# A nanobody against an EF-Tu-like domain

We start with a nanobody of 125 residues that has no settled place on its target: the modelling finds no convincing way for the two to sit together. The target is a translation elongation factor EFTu/EF1A C-terminal domain-containing protein from a Flavobacteriales bacterium, and our sequence may be just one domain of it.

Target sequence: MSTSSEIFAQIAFLSTKNGGRSVPFGQGFSPKLVFDSSPCEYFTIFNLSDSDTLFPGDQIKLQLQIKGNPGIHLHKGASFILLEGQRTIGSGTIMDILSEQ

Starting nanobody: QVQLVESGGGLVQAGGSLRLSCAASGRTFSKNMLGWFRQAPGKEREFVAAIRASNGRTYYADSVKGRFTISRDNAKNTVYLQMNSLKPEDTAVYYCAADDIRILNPSTEELYDYWGQGTQVTVSS

The predicted pose of the binder on its target:
């Protein structure tokens, strides 16, 4: 059975010039998340509306899901990076944790 | 200094209508999420409605859909909440809110950066 957590996060996406994506992304975007405190990779699901488009260099606040069980690494204030394959595309901080299942 | 000031509250009979205004100052909010929340005595603050000013997309709590309408006037830097068919359970202090960093979840009060002081709406039976 899978485990998941709903969180509020603030995220800054790397600009294209700083090594981020070269194209926008939207609903269905599902990067891997890695906490600064652990090498483990976690799948994510972003809660984007059907009209939301994210751009390299954007800073946003949103609700998203983290799949799996990060244990002690998941806490308010925790820092993380986002990966698309092996490419770092952004970084963020946990603002709050809504639920863990 | 950013300020949000609500007005238009008051006492109204059940079945009646009120229009709330939220005047924003200190900066232009033409691209922001602008929202209304309410708090009844002894209850947690709850989402009512929001509008994304850049494209006019609106969001409503289920309890107010079909009765309340949110709108904006970017030239006046003002958002409105038209409340029709009011019920006693709509009695609350109504708060206006706006983001600074773009939010994608309009019903989530924790994501909003600026808040007004509130205006009282009382609906008598």

Residues are numbered sequentially along each chain, not by an antibody scheme. Every structure and every shift in binding you will meet here is computed, and none is measured. Each trial changes the best design so far, which we call the reference, and is judged against it.

## CDR3 and the target's surface

Trial 1 makes two changes in the nanobody's CDR3 loop, T108I/E110K, and predicted affinity rises. A defined complex now appears. Ile108 rests against the target's Phe8 and Gln63, while Lys110 lies along Phe8 and forms a salt bridge with the target's Asp96. A greasier side chain beside an aromatic ring and a positive charge beside an acid both make sense, but this trial cannot divide the credit. The pair becomes our reference.

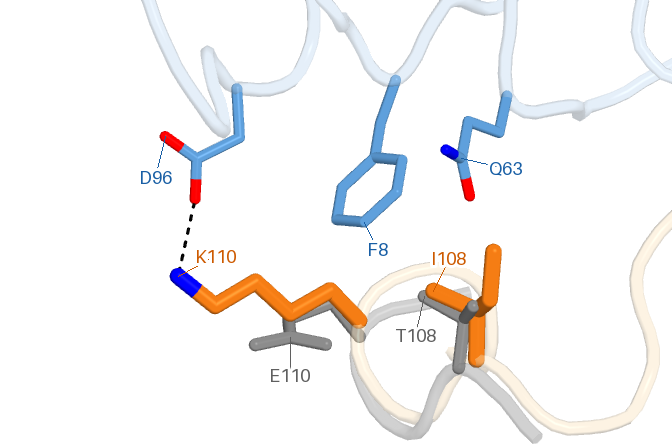
T108I/E110K beside target Phe8, Gln63 and Asp96, with old side chains in gray, new ones in orange and target residues in blue. Throughout, dashed lines are the polar contacts of just the one model drawn; the text counts only contacts that most of the models share.

In trial 2, I101Q/I108T, the modelled interface deteriorates sharply. In the reference, the binder's Ile101 lies across target Gln10, Gln59, Ile60 and Lys61, and Ile108 covers Phe8 and Gln63. With both made polar, there is no reliable pose. Lost hydrophobic contact is a plausible cause, though we cannot assign it to either position.

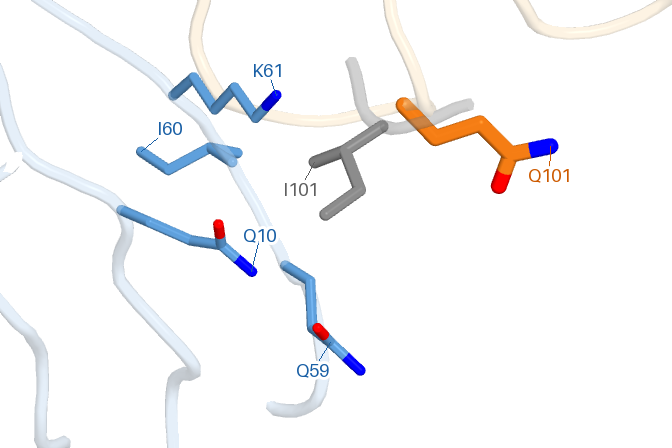
I101Q, with the variant laid onto the earlier design's pose, near target Gln10, Gln59, Ile60 and Lys61.

Trial 3, L111I, is far inferior by the score. The binder's Leu111 nestles among target Phe8, Lys61, Leu62 and Met95 and makes a backbone hydrogen bond to Lys61. Its isomer leaves the complex without a defined arrangement. Isoleucine is just as greasy but branches right next to the backbone, so shape probably matters here.

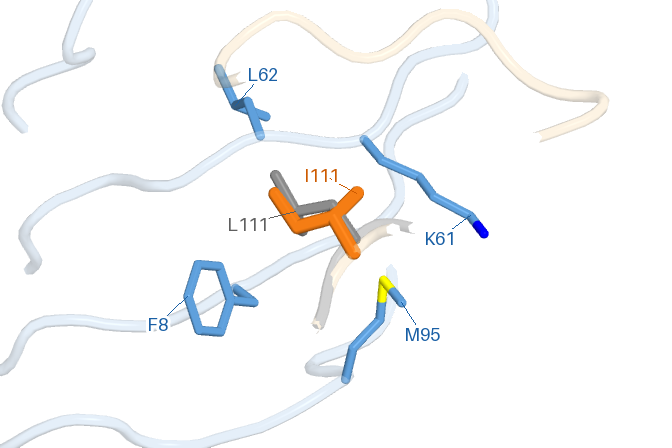
L111I among target Phe8, Lys61, Leu62 and Met95.

Trial 4 brings I103D, which is predicted to be harmful. The binder's Ile103 only grazes target Lys61, yet with aspartate the pose becomes uncertain. So light a contact does not explain the result. Perhaps the charge disturbs the loop itself; a nearby lysine is evidently no guarantee that an acid will suit.

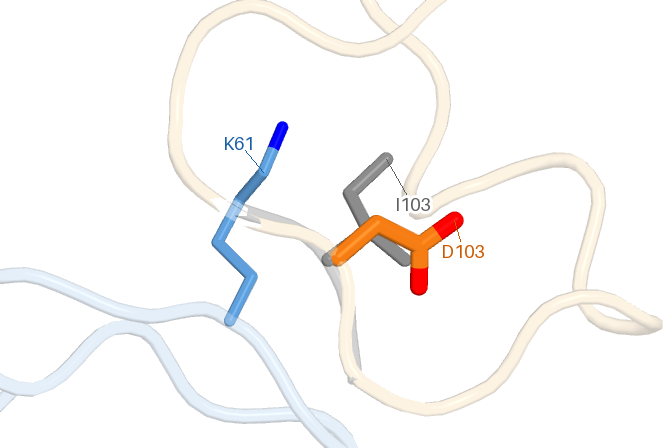
I103D next to target Lys61.

With L111F in trial 5, the modelled interface improves. Phenylalanine keeps leucine's partners, target Phe8, Lys61, Leu62 and Met95, along with the backbone hydrogen bond, although the binder's Ile108 slips away from Gln63. Since the partners are the same, the likely gain is that a broad ring fills this hydrophobic patch more fully. We carry Phe111 forward.

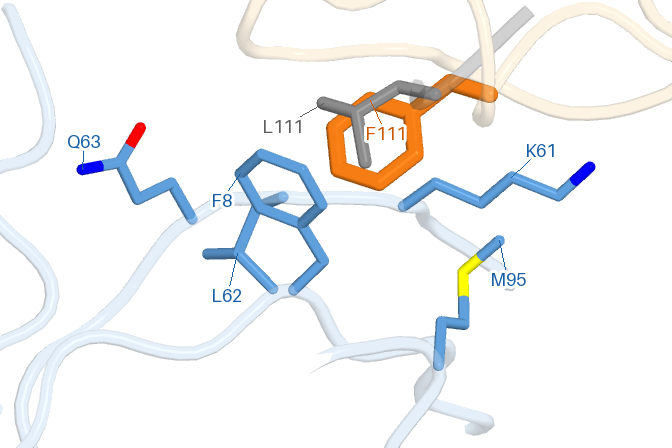
L111F with target Phe8, Lys61, Leu62, Gln63 and Met95.

Trial 6 is I108T alone, and predicted affinity falls. Threonine still touches target Phe8, but it offers a hydroxyl where isoleucine offers only carbon, probably a poorer match for the ring. Elsewhere, the binder's Asp99 loses its salt bridge to target Lys61 and its Leu104 leaves Ile60, while its Ile103 moves against Lys61.

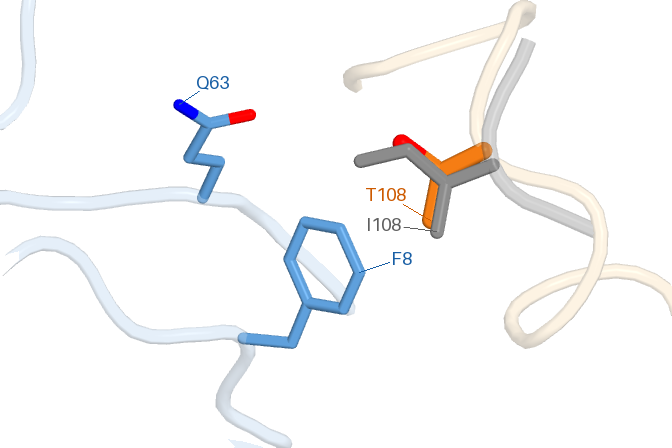
I108T beside target Phe8 and Gln63.

## Along the strand from Asp58 to Gln63, and its neighbours

R102P, in trial 7, is predicted to be very harmful. The binder's Arg102 forms a salt bridge with target Asp58, hydrogen-bonds to the backbone of Thr53 and leans on Ile60. Proline gives all that up, keeping only the backbone-to-backbone hydrogen bond with Lys61, and the Asp99 salt bridge goes too. The long, charged side chain seems important, though proline's rigidity may add to the damage.

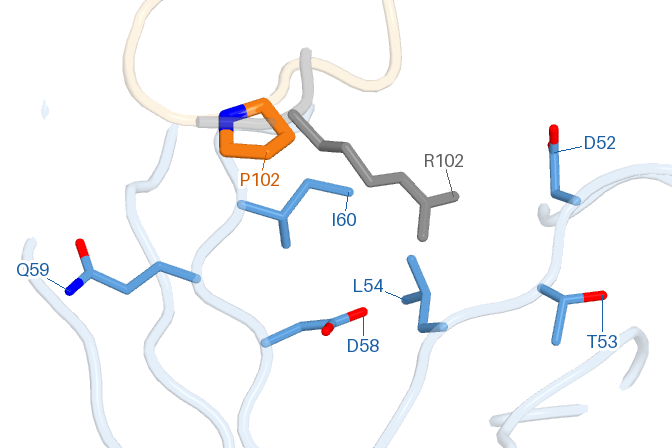
R102P near target Thr53, Asp58 and Ile60.

Trial 8 combines I108T/F111L, and predicted affinity falls steeply. Ile108 and Phe111 both contact target Phe8 in the reference; with threonine and leucine, no dependable pose survives. Notice that this variant is simply the starting nanobody plus E110K, so that lysine is not enough by itself. Each reversal leaves a defined complex when the other is absent, suggesting that these two hydrophobic positions back each other up.

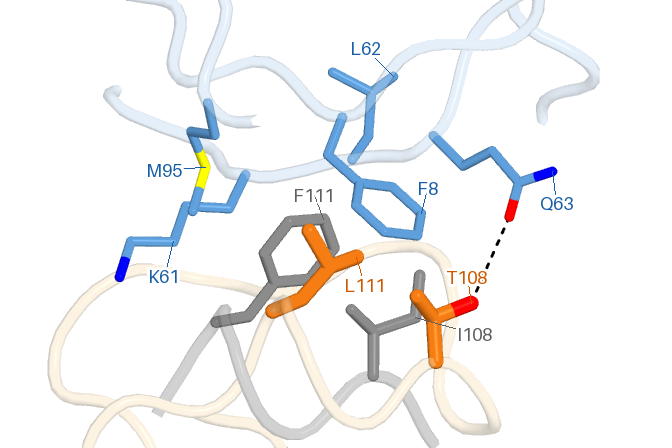
I108T/F111L with target Phe8, Lys61, Leu62, Gln63 and Met95.

Trial 9, I108M, is inferior by the score. Methionine still meets target Phe8, while the binder's Ile101 loses touch with Gln10. Being hydrophobic is apparently not sufficient at 108, where a long, flexible chain may sit less snugly than a compact, branched one.

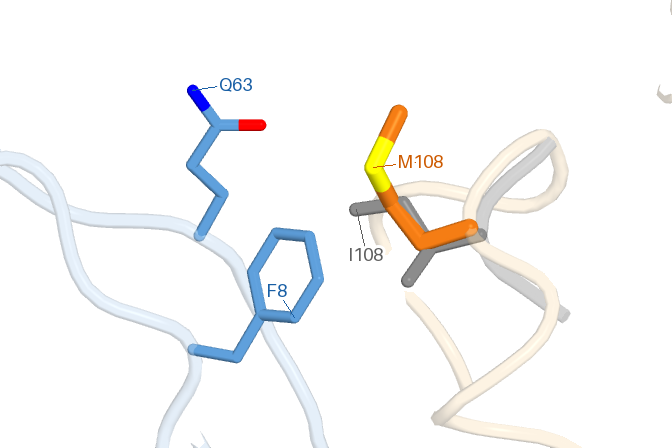
I108M beside target Phe8 and Gln63.

The modelled interface deteriorates with K110T in trial 10. The binder's Lys110 lies against target Phe8 and pairs with Asp96, despite the like charge of target Lys76 nearby. Threonine merely brushes Phe8 and Met95 and cannot form that salt bridge. The binder's Asp99 and Leu104 also let go of Lys61 and Ile60, respectively. Lysine's reach and charge appear to outweigh any repulsion.

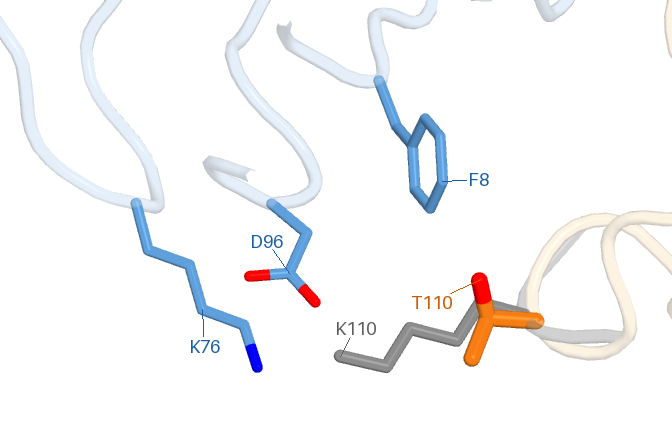
K110T near target Phe8, Lys76 and Asp96.

Trial 11 gives us F111Q, and predicted affinity drops a long way. The ring that sat among target Phe8, Lys61, Leu62 and Met95 becomes a polar amide, and the nanobody no longer finds a clear position. An amide is costly to take out of water, and this largely hydrophobic patch probably offers little in return.

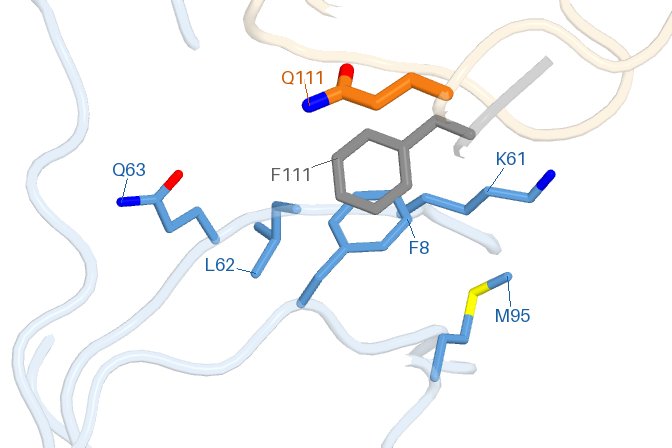
F111Q among target Phe8, Lys61, Leu62, Gln63 and Met95.

N105D, the change in trial 12, is far inferior by the score. The binder's Asn105 sits against target Leu62 and Gln63 and hydrogen-bonds to the Gln63 backbone. Aspartate makes no lasting contact, and target Lys61 loses both its salt bridge with Asp99 and its backbone bond with Leu104. The shapes are almost identical, so the likely trouble is exchanging a hydrogen-bond donor for a negative charge.

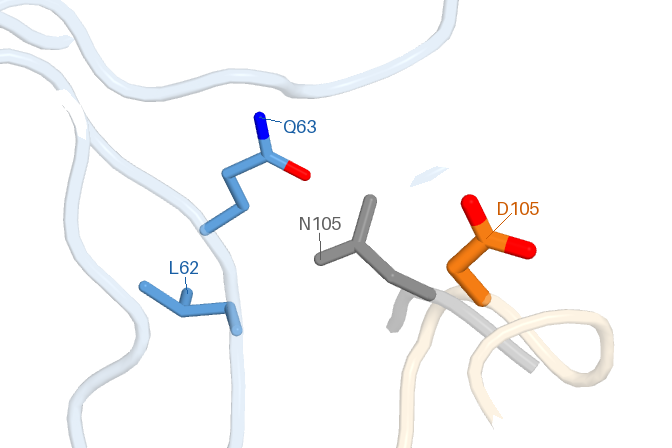
N105D beside target Leu62 and Gln63.

Trial 13, L104I, is predicted to be helpful. Like leucine, isoleucine fits against target Leu54, Ile60 and Leu62 and keeps the backbone-to-backbone bond with Lys61. It gives up contact with Asp52, and next door the binder's Asn105 gains a hydrogen bond to the backbone of target Asn47. Branching near the backbone favors an extended chain, which may suit pairing with this strand. Compare position 111, where the same swap is predicted to hurt. Ile104 joins the reference.

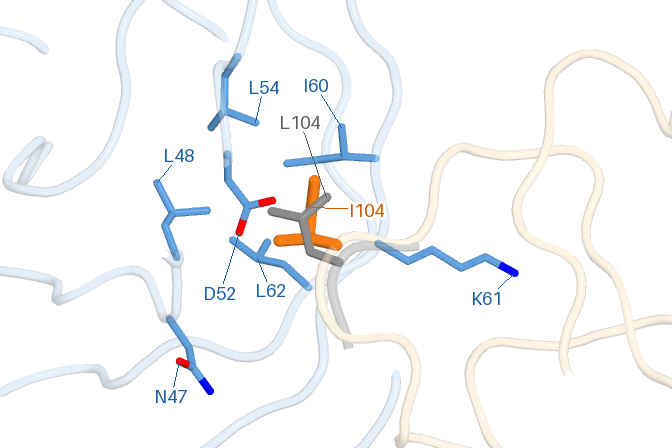
L104I with target Asn47, Asp52, Leu54, Ile60, Lys61 and Leu62.

Under I104P, in trial 14, the modelled interface deteriorates badly. The contacts with target Leu54, Ile60 and Leu62 give way to an undetermined pose. Proline lacks a backbone NH and restricts the chain, so it plausibly breaks the pairing with Lys61 as well as covering less hydrophobic surface.

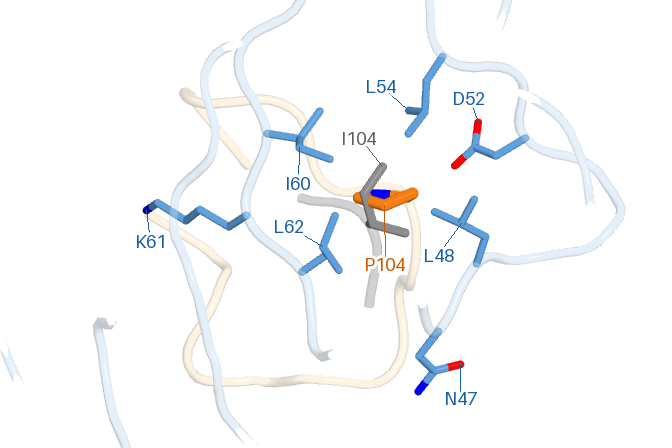
I104P near target Leu54, Ile60, Lys61 and Leu62.

In trial 15, N105S, predicted affinity falls. The binder's Asn105 now hydrogen-bonds to the backbones of both target Asn47 and Gln63, whereas serine only skims Asn47. The loop shifts as well: Ile104 trades target Ile60 for Leu48, Ile101 leaves Gln10, and the Asp99 salt bridge opens. Serine can donate a hydrogen bond, but it is probably too short to span this gap.

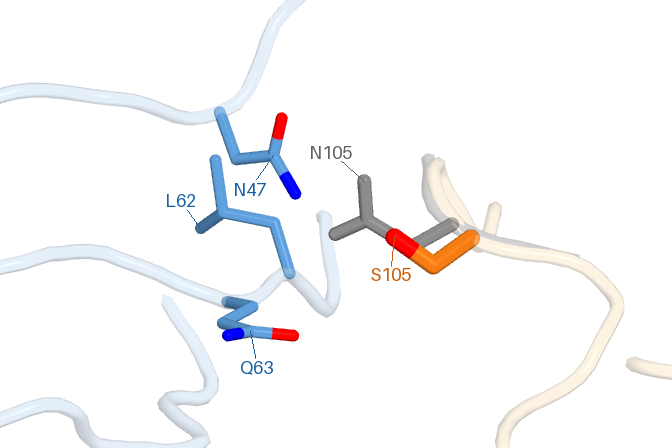
N105S with target Asn47, Leu62 and Gln63.

## CDR2, the Phe8 patch and Lys61

Trial 16 pairs a CDR2 change with one in CDR3, R57Y/F111M, and the result is inferior by the score. The binder's Arg57 hydrogen-bonds to target Ser51, which tyrosine hardly reaches. Met111 keeps the contacts of phenylalanine with target Phe8, Lys61, Leu62 and Met95. The cost could come from the missing hydrogen bond, the missing ring or both.

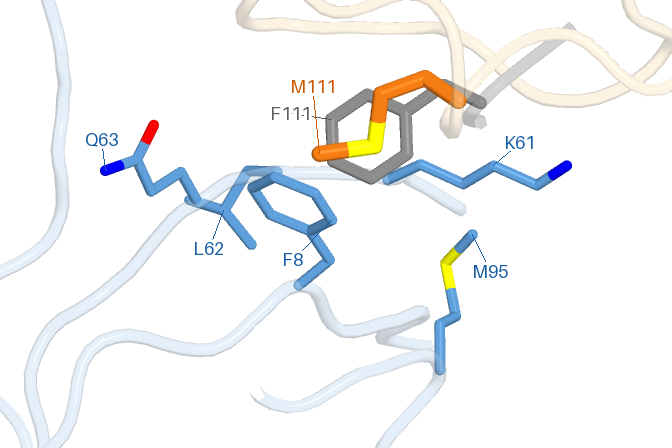
F111M among target Phe8, Lys61, Leu62, Gln63 and Met95.

I108V, in trial 17, is predicted to be harmless. In the current reference, Ile108 touches target Phe8 and Gln63; valine keeps only Phe8, with no clear cost. Valine has nearly threonine's shape without the hydroxyl, which supports the idea that this spot prefers a compact, nonpolar branch. With no gain, Ile108 stays.

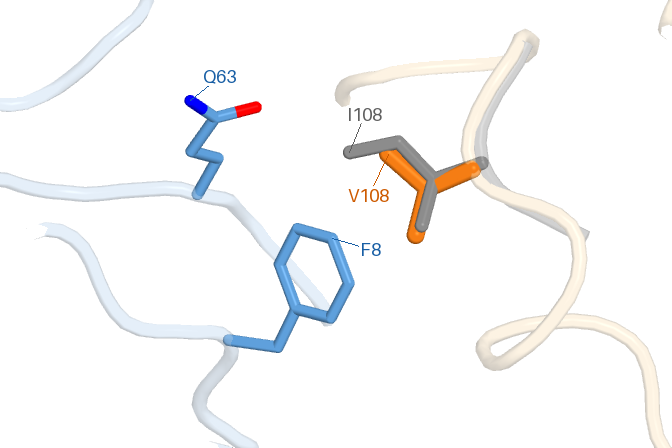
I108V beside target Phe8 and Gln63.

Trial 18 is I103V, and predicted affinity holds about level. Either side chain makes only glancing contact with target Lys61. The binder's Asp99 loses its salt bridge, while its Ile104 gains contact with Lys61 and its Arg57 with Ser51. A smaller nonpolar residue seems adequate here, and the reference is unchanged.

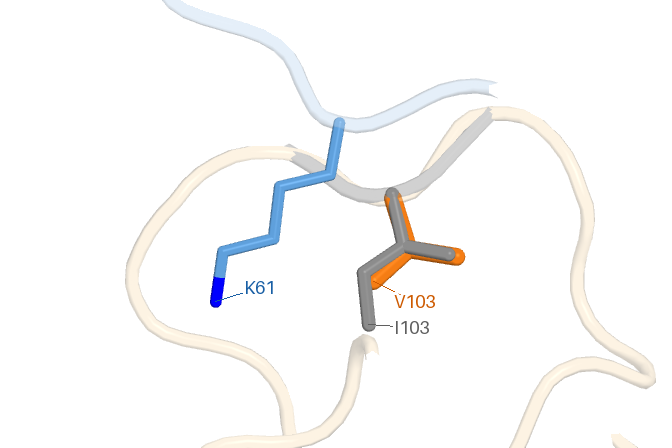
I103V next to target Lys61.

## What the target wants from a binder

The best design overall comes from trial 13 and carries L104I/T108I/E110K/L111F. It is far superior to the start by the score, and its modelled interface is well defined.

Final nanobody: QVQLVESGGGLVQAGGSLRLSCAASGRTFSKNMLGWFRQAPGKEREFVAAIRASNGRTYYADSVKGRFTISRDNAKNTVYLQMNSLKPEDTAVYYCAADDIRIINPSIEKFYDYWGQGTQVTVSS

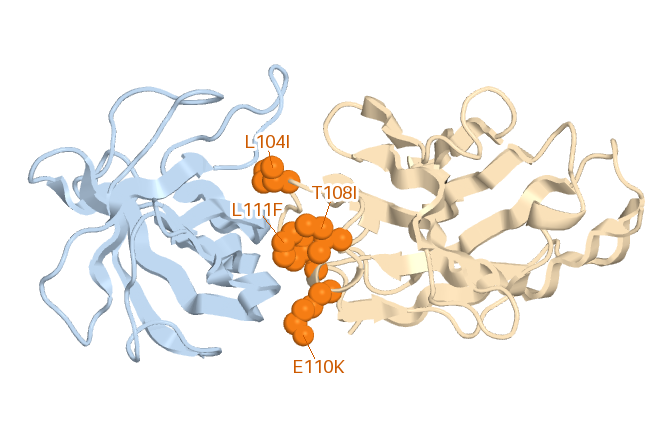
The whole final complex, with the target in pale blue, the binder in pale orange and the side chains that differ from the start as orange spheres.

The predictions favor a CDR3 that runs along the target's strand at Lys61, held by backbone hydrogen bonds from binder positions 102, 104 and 111, with hydrophobic side chains filling in around it. They favor phenylalanine at 111 against target Phe8, Leu62 and Met95, isoleucine or valine at 108 on Phe8, and isoleucine at 104 against Leu54, Ile60 and Leu62. The binder's Ile101 also covers the strand, though it is never changed alone.

Among polar residues, the predictions favor Arg102 facing target Asp58, Lys110 facing Asp96, and Asn105 reaching the backbones of Asn47 and Gln63. The binder's Asp99 and Asp113 pair with target Lys61, and its Arg57 bonds to Ser51, but none is tested separately, and the Asp99 bridge can open without a net predicted loss.

What they disfavor is proline at 102 or 104, aspartate at 103 or 105, short replacements such as serine at 105 or threonine at 110, and polar residues at 108 or 111. Even among hydrophobic residues, shape counts: methionine at 108 and isoleucine at 111 both lower predicted affinity.